# Substitutions in a minibinder against ribosomal RNA small subunit methyltransferase A

The target was ribosomal RNA small subunit methyltransferase A from Armatimonadota.

Target sequence: MGTPEGQGTHLSRASIIALLVDLHEPRALRAFLSRHGYSPQKSLGQHFLCSKRVSRAIATALQGMKGALEIGPGPGALTSLLCEVCESVEAIELDARAESALSESAPCAKVTLGDALSVDWAEILERLPRPRAIVSNLPYLITGPLLGRVEGHALRIDLAVLMMQAEVADRVRAAAGDSARGALSVTMQCLFCIEKVVEAPPGCFVPPPKVQSTVLKLTPRKHVDWVRAAEIKRLSHLGFRQPRKTLLNNLSLQYSKSAVAEAIEEVKLAASVRPHQLELEHWELLVRRLSGS

Starting minibinder: SRFNARSPEDKDQIEFLVYNLTSIVGSAEERIDGIDDAAADGSDDSPPQREIRRELMKIRANTRVALLAALRIDRIMRAL

Here is the predicted structure of the unmutated complex.
Amino acid sequence: MGTPEGQGTHLSRASIIALLVDLHEPRALRAFLSRHGYSPQKSLGQHFLCSKRVSRAIATALQGMKGALEIGPGPGALTSLLCEVCESVEAIELDARAESALSESAPCAKVTLGDALSVDWAEILERLPRPRAIVSNLPYLITGPLLGRVEGHALRIDLAVLMMQAEVADRVRAAAGDSARGALSVTMQCLFCIEKVVEAPPGCFVPPPKVQSTVLKLTPRKHVDWVRAAEIKRLSHLGFRQPRKTLLNNLSLQYSKSAVAEAIEEVKLAASVRPHQLELEHWELLVRRLSGS
Amino acid sequence: SRFNARSPEDKDQIEFLVYNLTSIVGSAEERIDGIDDAAADGSDDSPPQREIRRELMKIRANTRVALLAALRIDRIMRAL
């Protein structure tokens, strides 16, 4: 009688580890890509994550998730780790060349070939077990539209862990008074608690991008008043319409100037206030005062 | 009772529908504004841009109708 590990056909643990492709090591990743005929395309903005440190930080942020939808898995370096953390992993990938690569690196993942901006995320998310997350190294060329899709599915997820250009992450996180603060800041902070997970310099990618990246953890807020949130989103987009103009000038495009001026005074803001200077609470108060007019 | 409101999750779904419809209206408005700005400063006022603007106006109008219906459902559910 032998133990399961004592069976004569079993490879040792060290031999099994030696057979695994280390997609987080640049030379091994390049060899893997070459073997699958999968060179990064500039026209698709492909920069494949290749860093144990960053990948482990992402996996740690996902502890406790049972389901994951990965957007743009590429060669599957992160996807293989998601399969160790989560019970069920699905992915959306535009580049058909990734299919053979993913069948080797992450056979556990169910892959939908398609454009992430067109595929039905709700259908995929609804079959994933909760708690469930969206995970992505966001393609830099379509980061804005993809963030909008994450926003539009906020009620279907328990977490999002998203890597993006550091400048975009700064905008998403920008506090009142920060010159980076815009409508994206207000909208995302209204729906999510946002935390920085890790920074990823260009050397963490194959090929390296020109700029640094930041990984954000977005946790949907509980008990959101979605009608109020919609009003805040609309008002903030109006308030940031002309970014160099005062809040009064921007809101006056759709509201009477006297009503706007009165609302600004009532929430204890200077008459000359700029939209980036507003706290989230100011947007909430302004919505209430201006919806009554 | 039989007319007992469904769970708070069902009310959240209707409110979230309102949120998403409002977002679609807002996106159409931003794109219309962008076309109008380009026309006003002379950088782009082409027949294709005017055609796109016309279709965006239809999207905005039809989505506003859906939004009004969703807001009516929300009001009904809040009264339960």

All structures and binding effects described here came from computation rather than measurement.

## Trial 1: F16H

F16H came out far behind the starting design in the prediction. Phe16, on the binder's first helix, had rested against target Gly152, His153, Ala154, Leu155 and Trp226. With histidine, no reliable binding arrangement emerged, suggesting that a smaller, polar ring suited this largely nonpolar patch poorly.

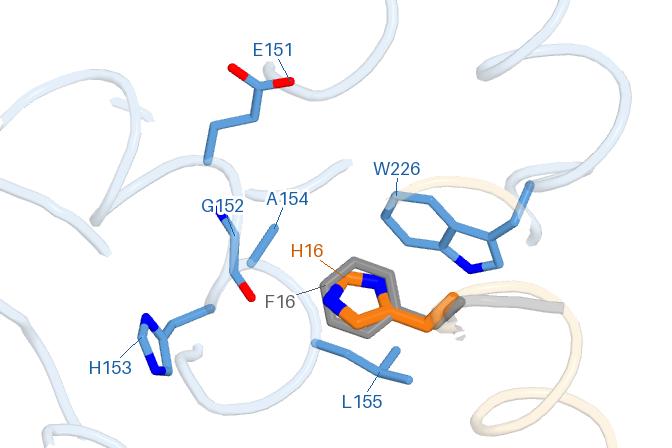
F16H beside target Gly152, Leu155 and Trp226, overlaid on the earlier pose, with the old side chain gray, the new one orange and target residues blue. Throughout, dashed lines are the polar contacts of just the one model drawn; the text goes by what most predictions agree on, which may be fewer bonds.

## Trial 2: E15A

E15A moved the design far ahead in the prediction and became the baseline. Binder Glu15 had touched target Trp226 and Val227 while holding its negative charge near target Asp225. Alanine kept the Trp226 contact and probably helped by removing the repulsion. Elsewhere, binder Asn20 gained a hydrogen bond to the backbone of target Gly152, while binder Glu30 lost its bond to target His237.

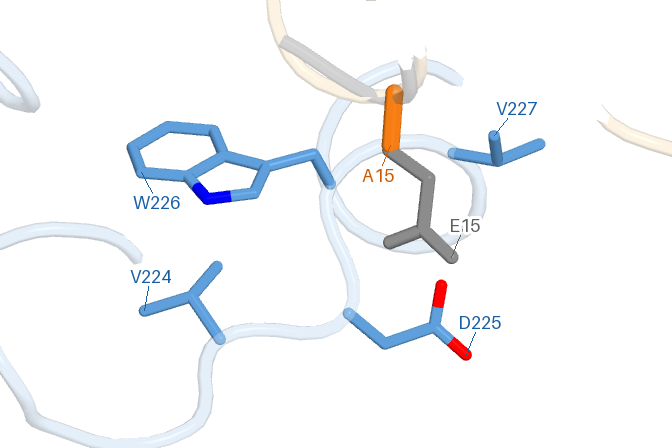
E15A near target Asp225, Trp226 and Val227.

## Trial 3: D12E/N20R/D33N/R64E

D12E/N20R/D33N/R64E came out ahead, and all four substitutions entered the baseline. Where binder Asp12 had only grazed the surface, the longer Glu12 lay against target Leu155 and Trp226 and hydrogen-bonded to the latter.

Binder Arg20 lost the bond to target Gly152, and binder Asn33 touched target Arg241 without the former salt bridge. Binder Phe16 lost contact with target His153 and Ala154, while position 64, on the second helix, had no lasting contact before or after. Glu12 may have outweighed the losses, but no substitution was isolated.

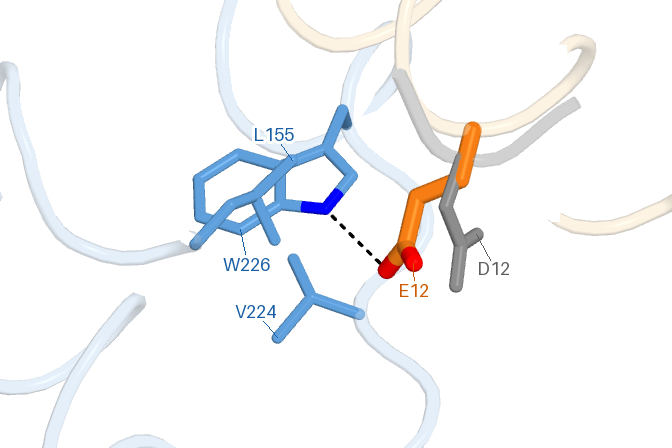
D12E with target Leu155, Val224 and Trp226.

## Trial 4: F16S/E29H/N33E/D74T

The prediction put F16S/E29H/N33E/D74T far behind the baseline. The binder could not be placed reliably. Serine removed the ring that had met target Gly152, Leu155 and Trp226, a plausible cause, although the changes near target Gln254, Arg241 and Val227 could also have contributed.

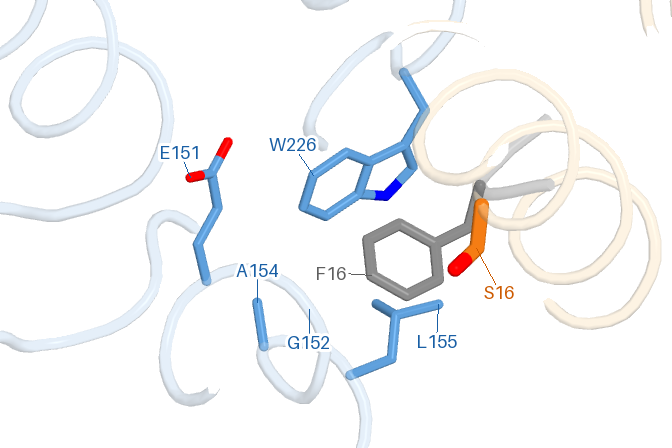
F16S overlaid on the earlier pose, near target Gly152, Leu155 and Trp226.

## Trial 5: D74I

D74I fell far behind in the prediction. Asp74, on the binder's second helix, had merely brushed target Val227, yet isoleucine left the complex uncertain. So slight a contact did not explain the result.

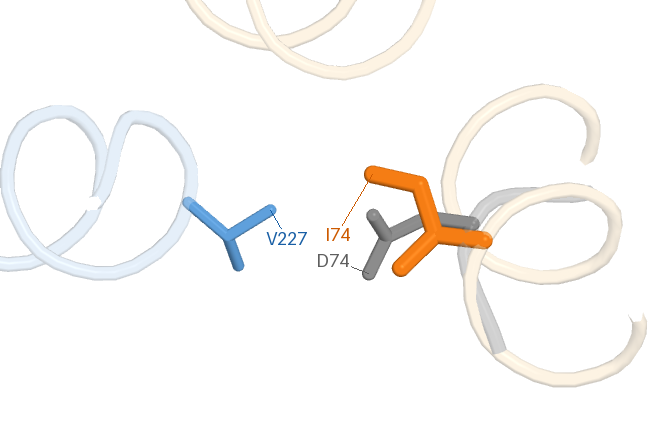
D74I overlaid on the earlier pose, beside target Val227.

## Trial 6: V18L/R20H/S23E/R78W

V18L/R20H/S23E/R78W came out far behind, without a dependable model of the complex. In the baseline, binder Val18 had leaned on target Val227, and binder Arg20 had skimmed target Gly152. Binder Ser23 had hydrogen-bonded to target Lys233, and binder Arg78 had formed a salt bridge with target Asp225. Tryptophan could not preserve that charge pair, but its share of the setback remained unknown.

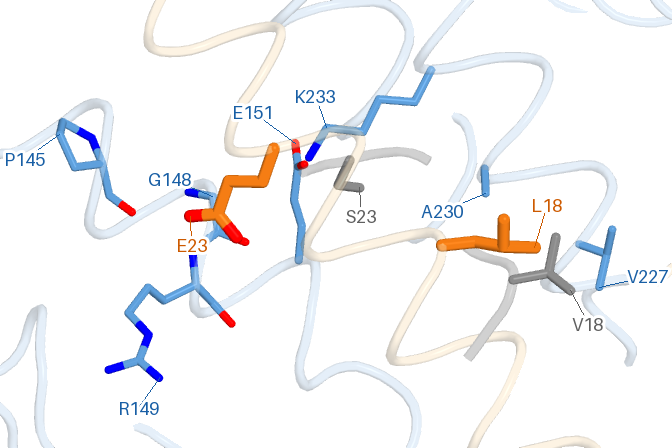
S23E and V18L with target Glu151, Val227, Ala230 and Lys233.

## Trial 7: E29I

With E29I, the design dropped far behind in the prediction. Binder Glu29 had made only glancing contact with target Gln254, which did not account for the variant's lack of a convincing pose.

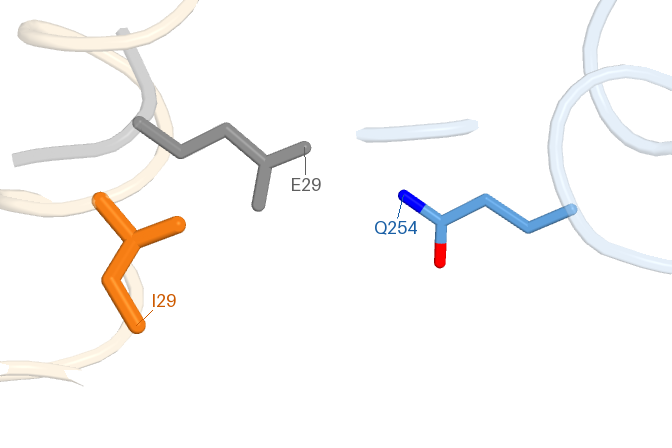
E29I overlaid on the earlier pose, near target Gln254.

## Trial 8: E12D/A15M/F16V/E29D

E12D/A15M/F16V/E29D finished far behind the baseline. The binder adopted a different pose, in which its Asp12 and Val16 made no lasting contact. Binder Met15 met target Trp226 and Ala230, and binder Asp29 formed a salt bridge with target Arg241. These gains apparently could not replace the hold of Glu12 and Phe16.

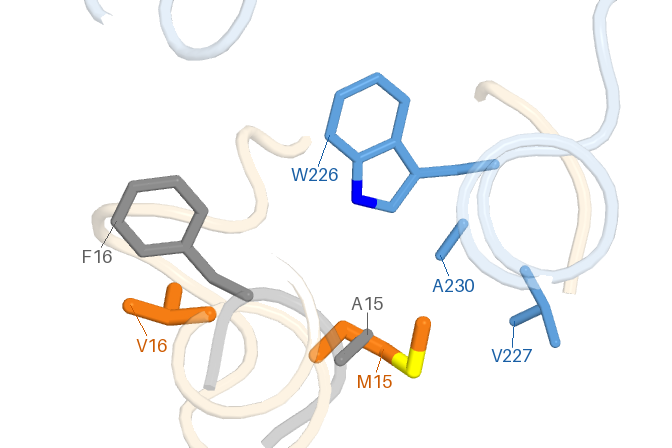
F16V and A15M near target Trp226, Val227 and Ala230, with the old binder overlaid on the new pose.

## Trial 9: R20Y

R20Y came out behind in the prediction. Binder Arg20 had lightly touched target Gly152, whereas tyrosine found no consistent partner. A rigid ring may have suited this edge less well than a flexible, charged chain, though the contacts offered little evidence.

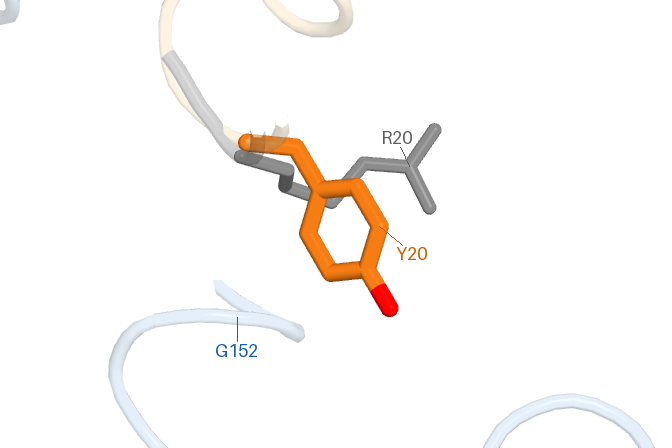
R20Y beside target Gly152.

## Trial 10: Q13W

Q13W left the design behind the baseline. Binder Gln13 had grazed target Leu155, while tryptophan lay against target Arg156 instead. Aromatic rings often pair well with arginine, so the contacts left this setback unexplained.

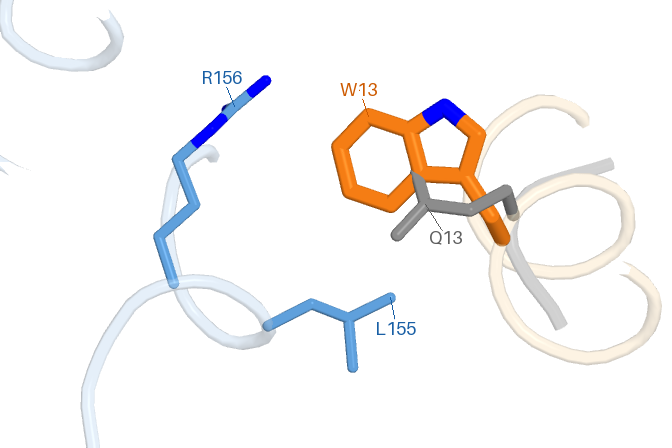
Q13W with target Leu155 and Arg156.

## Trial 11: D45N

D45N came out about level with the baseline and was not carried forward. Neither residue at this binder loop position engaged the target steadily, consistent with its charge mattering little.

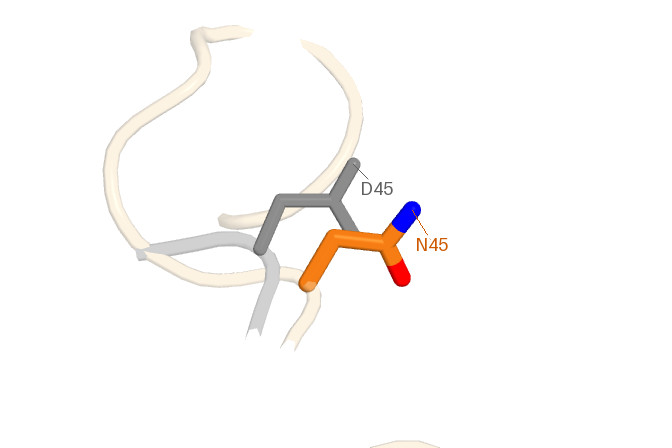
D45N, with no target residue close enough to be drawn.

## Trial 12: A15L

The prediction placed A15L far behind. Binder Ala15 had sat lightly against target Trp226 and Val227, and leucine yielded no trustworthy pose. Since alanine also outperformed glutamate, limited room may have mattered here as well as charge.

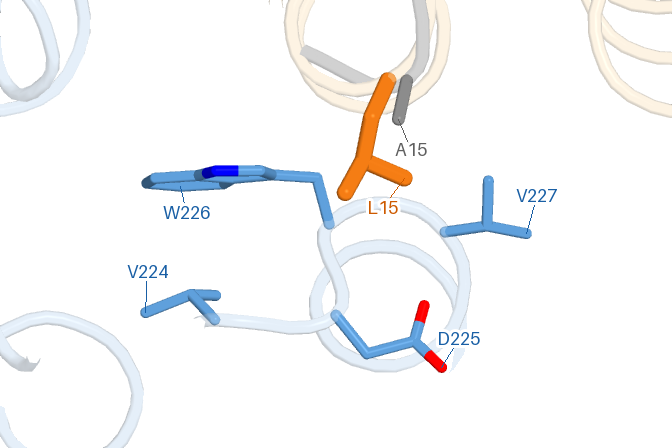
A15L overlaid on the earlier pose, near target Asp225, Trp226 and Val227.

## Trial 13: F16L

F16L came out far behind in the prediction. Leucine still reached target Leu155 and Trp226 but no longer Gly152, and binder Glu12 lost both its packing and its hydrogen bond with Trp226. Nonpolar character alone seemed insufficient: the broad phenyl ring probably filled the patch and helped position its neighbor.

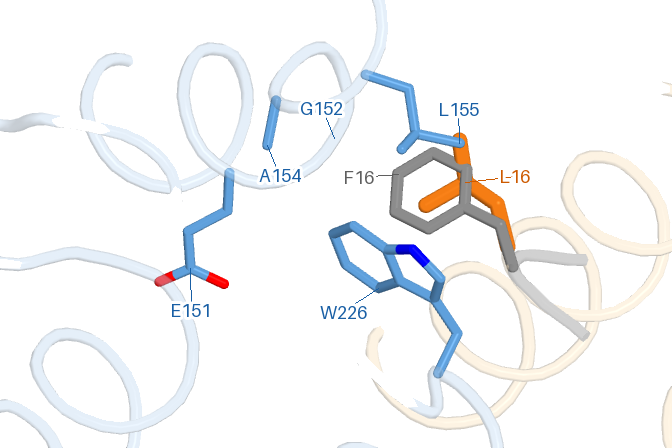
F16L among target Gly152, Leu155 and Trp226.

## Trial 14: V18W/R20I/S23N/D74I

V18W/R20I/S23N/D74I landed far behind the baseline, with no credible placement on the target. It put a bulky ring where binder Val18 had met target Val227, and replaced the binder residues facing target Gly152 and Lys233. Because D74I alone had already fallen far behind, the other substitutions could not be judged.

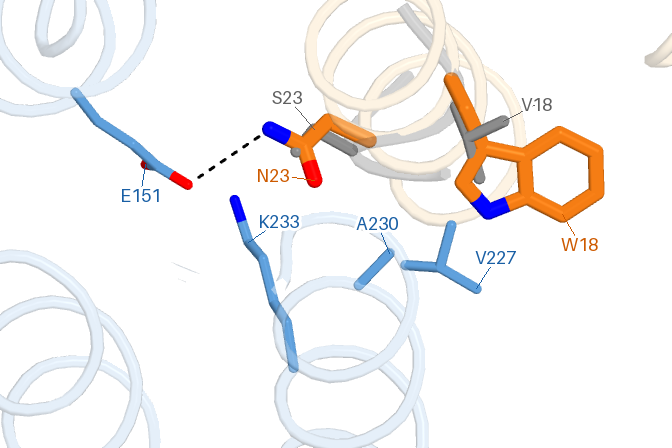
S23N and V18W with target Glu151, Val227, Ala230 and Lys233.

## Trial 15: G26V

G26V came out ahead in the prediction and became the baseline. Binder Gly26 had made no lasting contact, whereas valine nestled against target Arg234 and His237. Binder Glu64 also gained a salt bridge with Arg234. The added side chain probably filled a gap, and replacing flexible glycine may have steadied the helix.

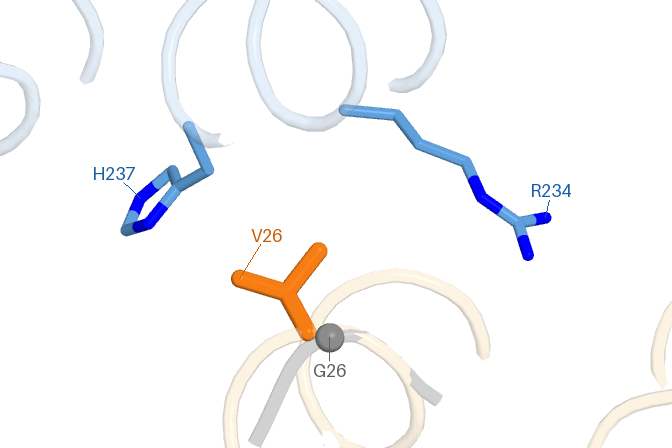
G26V beside target Arg234 and His237.

## The final design: D12E/E15A/N20R/G26V/D33N/R64E

The variant from trial 15 was the best overall, far ahead of the start in the prediction and with a confidently modelled interface.

Final sequence: SRFNARSPEDKEQIAFLVYRLTSIVVSAEERINGIDDAAADGSDDSPPQREIRRELMKIRANTEVALLAALRIDRIMRAL

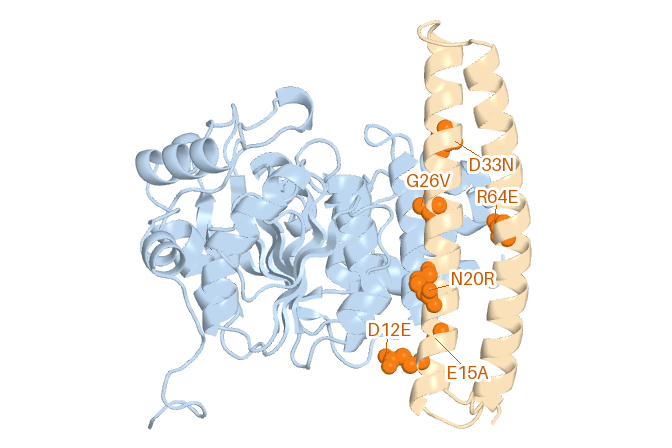
The whole final complex, with the target pale blue, the binder pale orange and side chains that differ from the start as orange spheres.

## What the predictions favored

The predictions favored a binder whose first helix presented Phe16 to target Gly152, Leu155 and Trp226, with a small, uncharged Ala15 near target Asp225 and a compact, nonpolar Val26 against target Arg234 and His237. Binder Glu12 had the reach to hydrogen-bond to Trp226, though it was never tested alone.

Binder Tyr19, never varied, hydrogen-bonded to target Glu151 and lay among target Leu191, Trp226, Ala229, Ala230 and Lys233. The binder's modest-sized Val18 and Thr22 covered target Val227 and Ala230. Polar partners completed the interface: binder Ser23 and Glu30 hydrogen-bonded to target Lys233 and His237, and binder Asn33 touched target Arg241. Binder Asp37, Glu64 and Arg78 formed salt bridges with target Arg241, Arg234 and Asp225, respectively.

The predictions disfavored smaller or more polar residues at binder position 16, glutamate or leucine at 15, tryptophan at 13 and tyrosine at 20. They also strongly favored keeping binder Glu29 and Asp74 over isoleucine, even though both scarcely reached the target.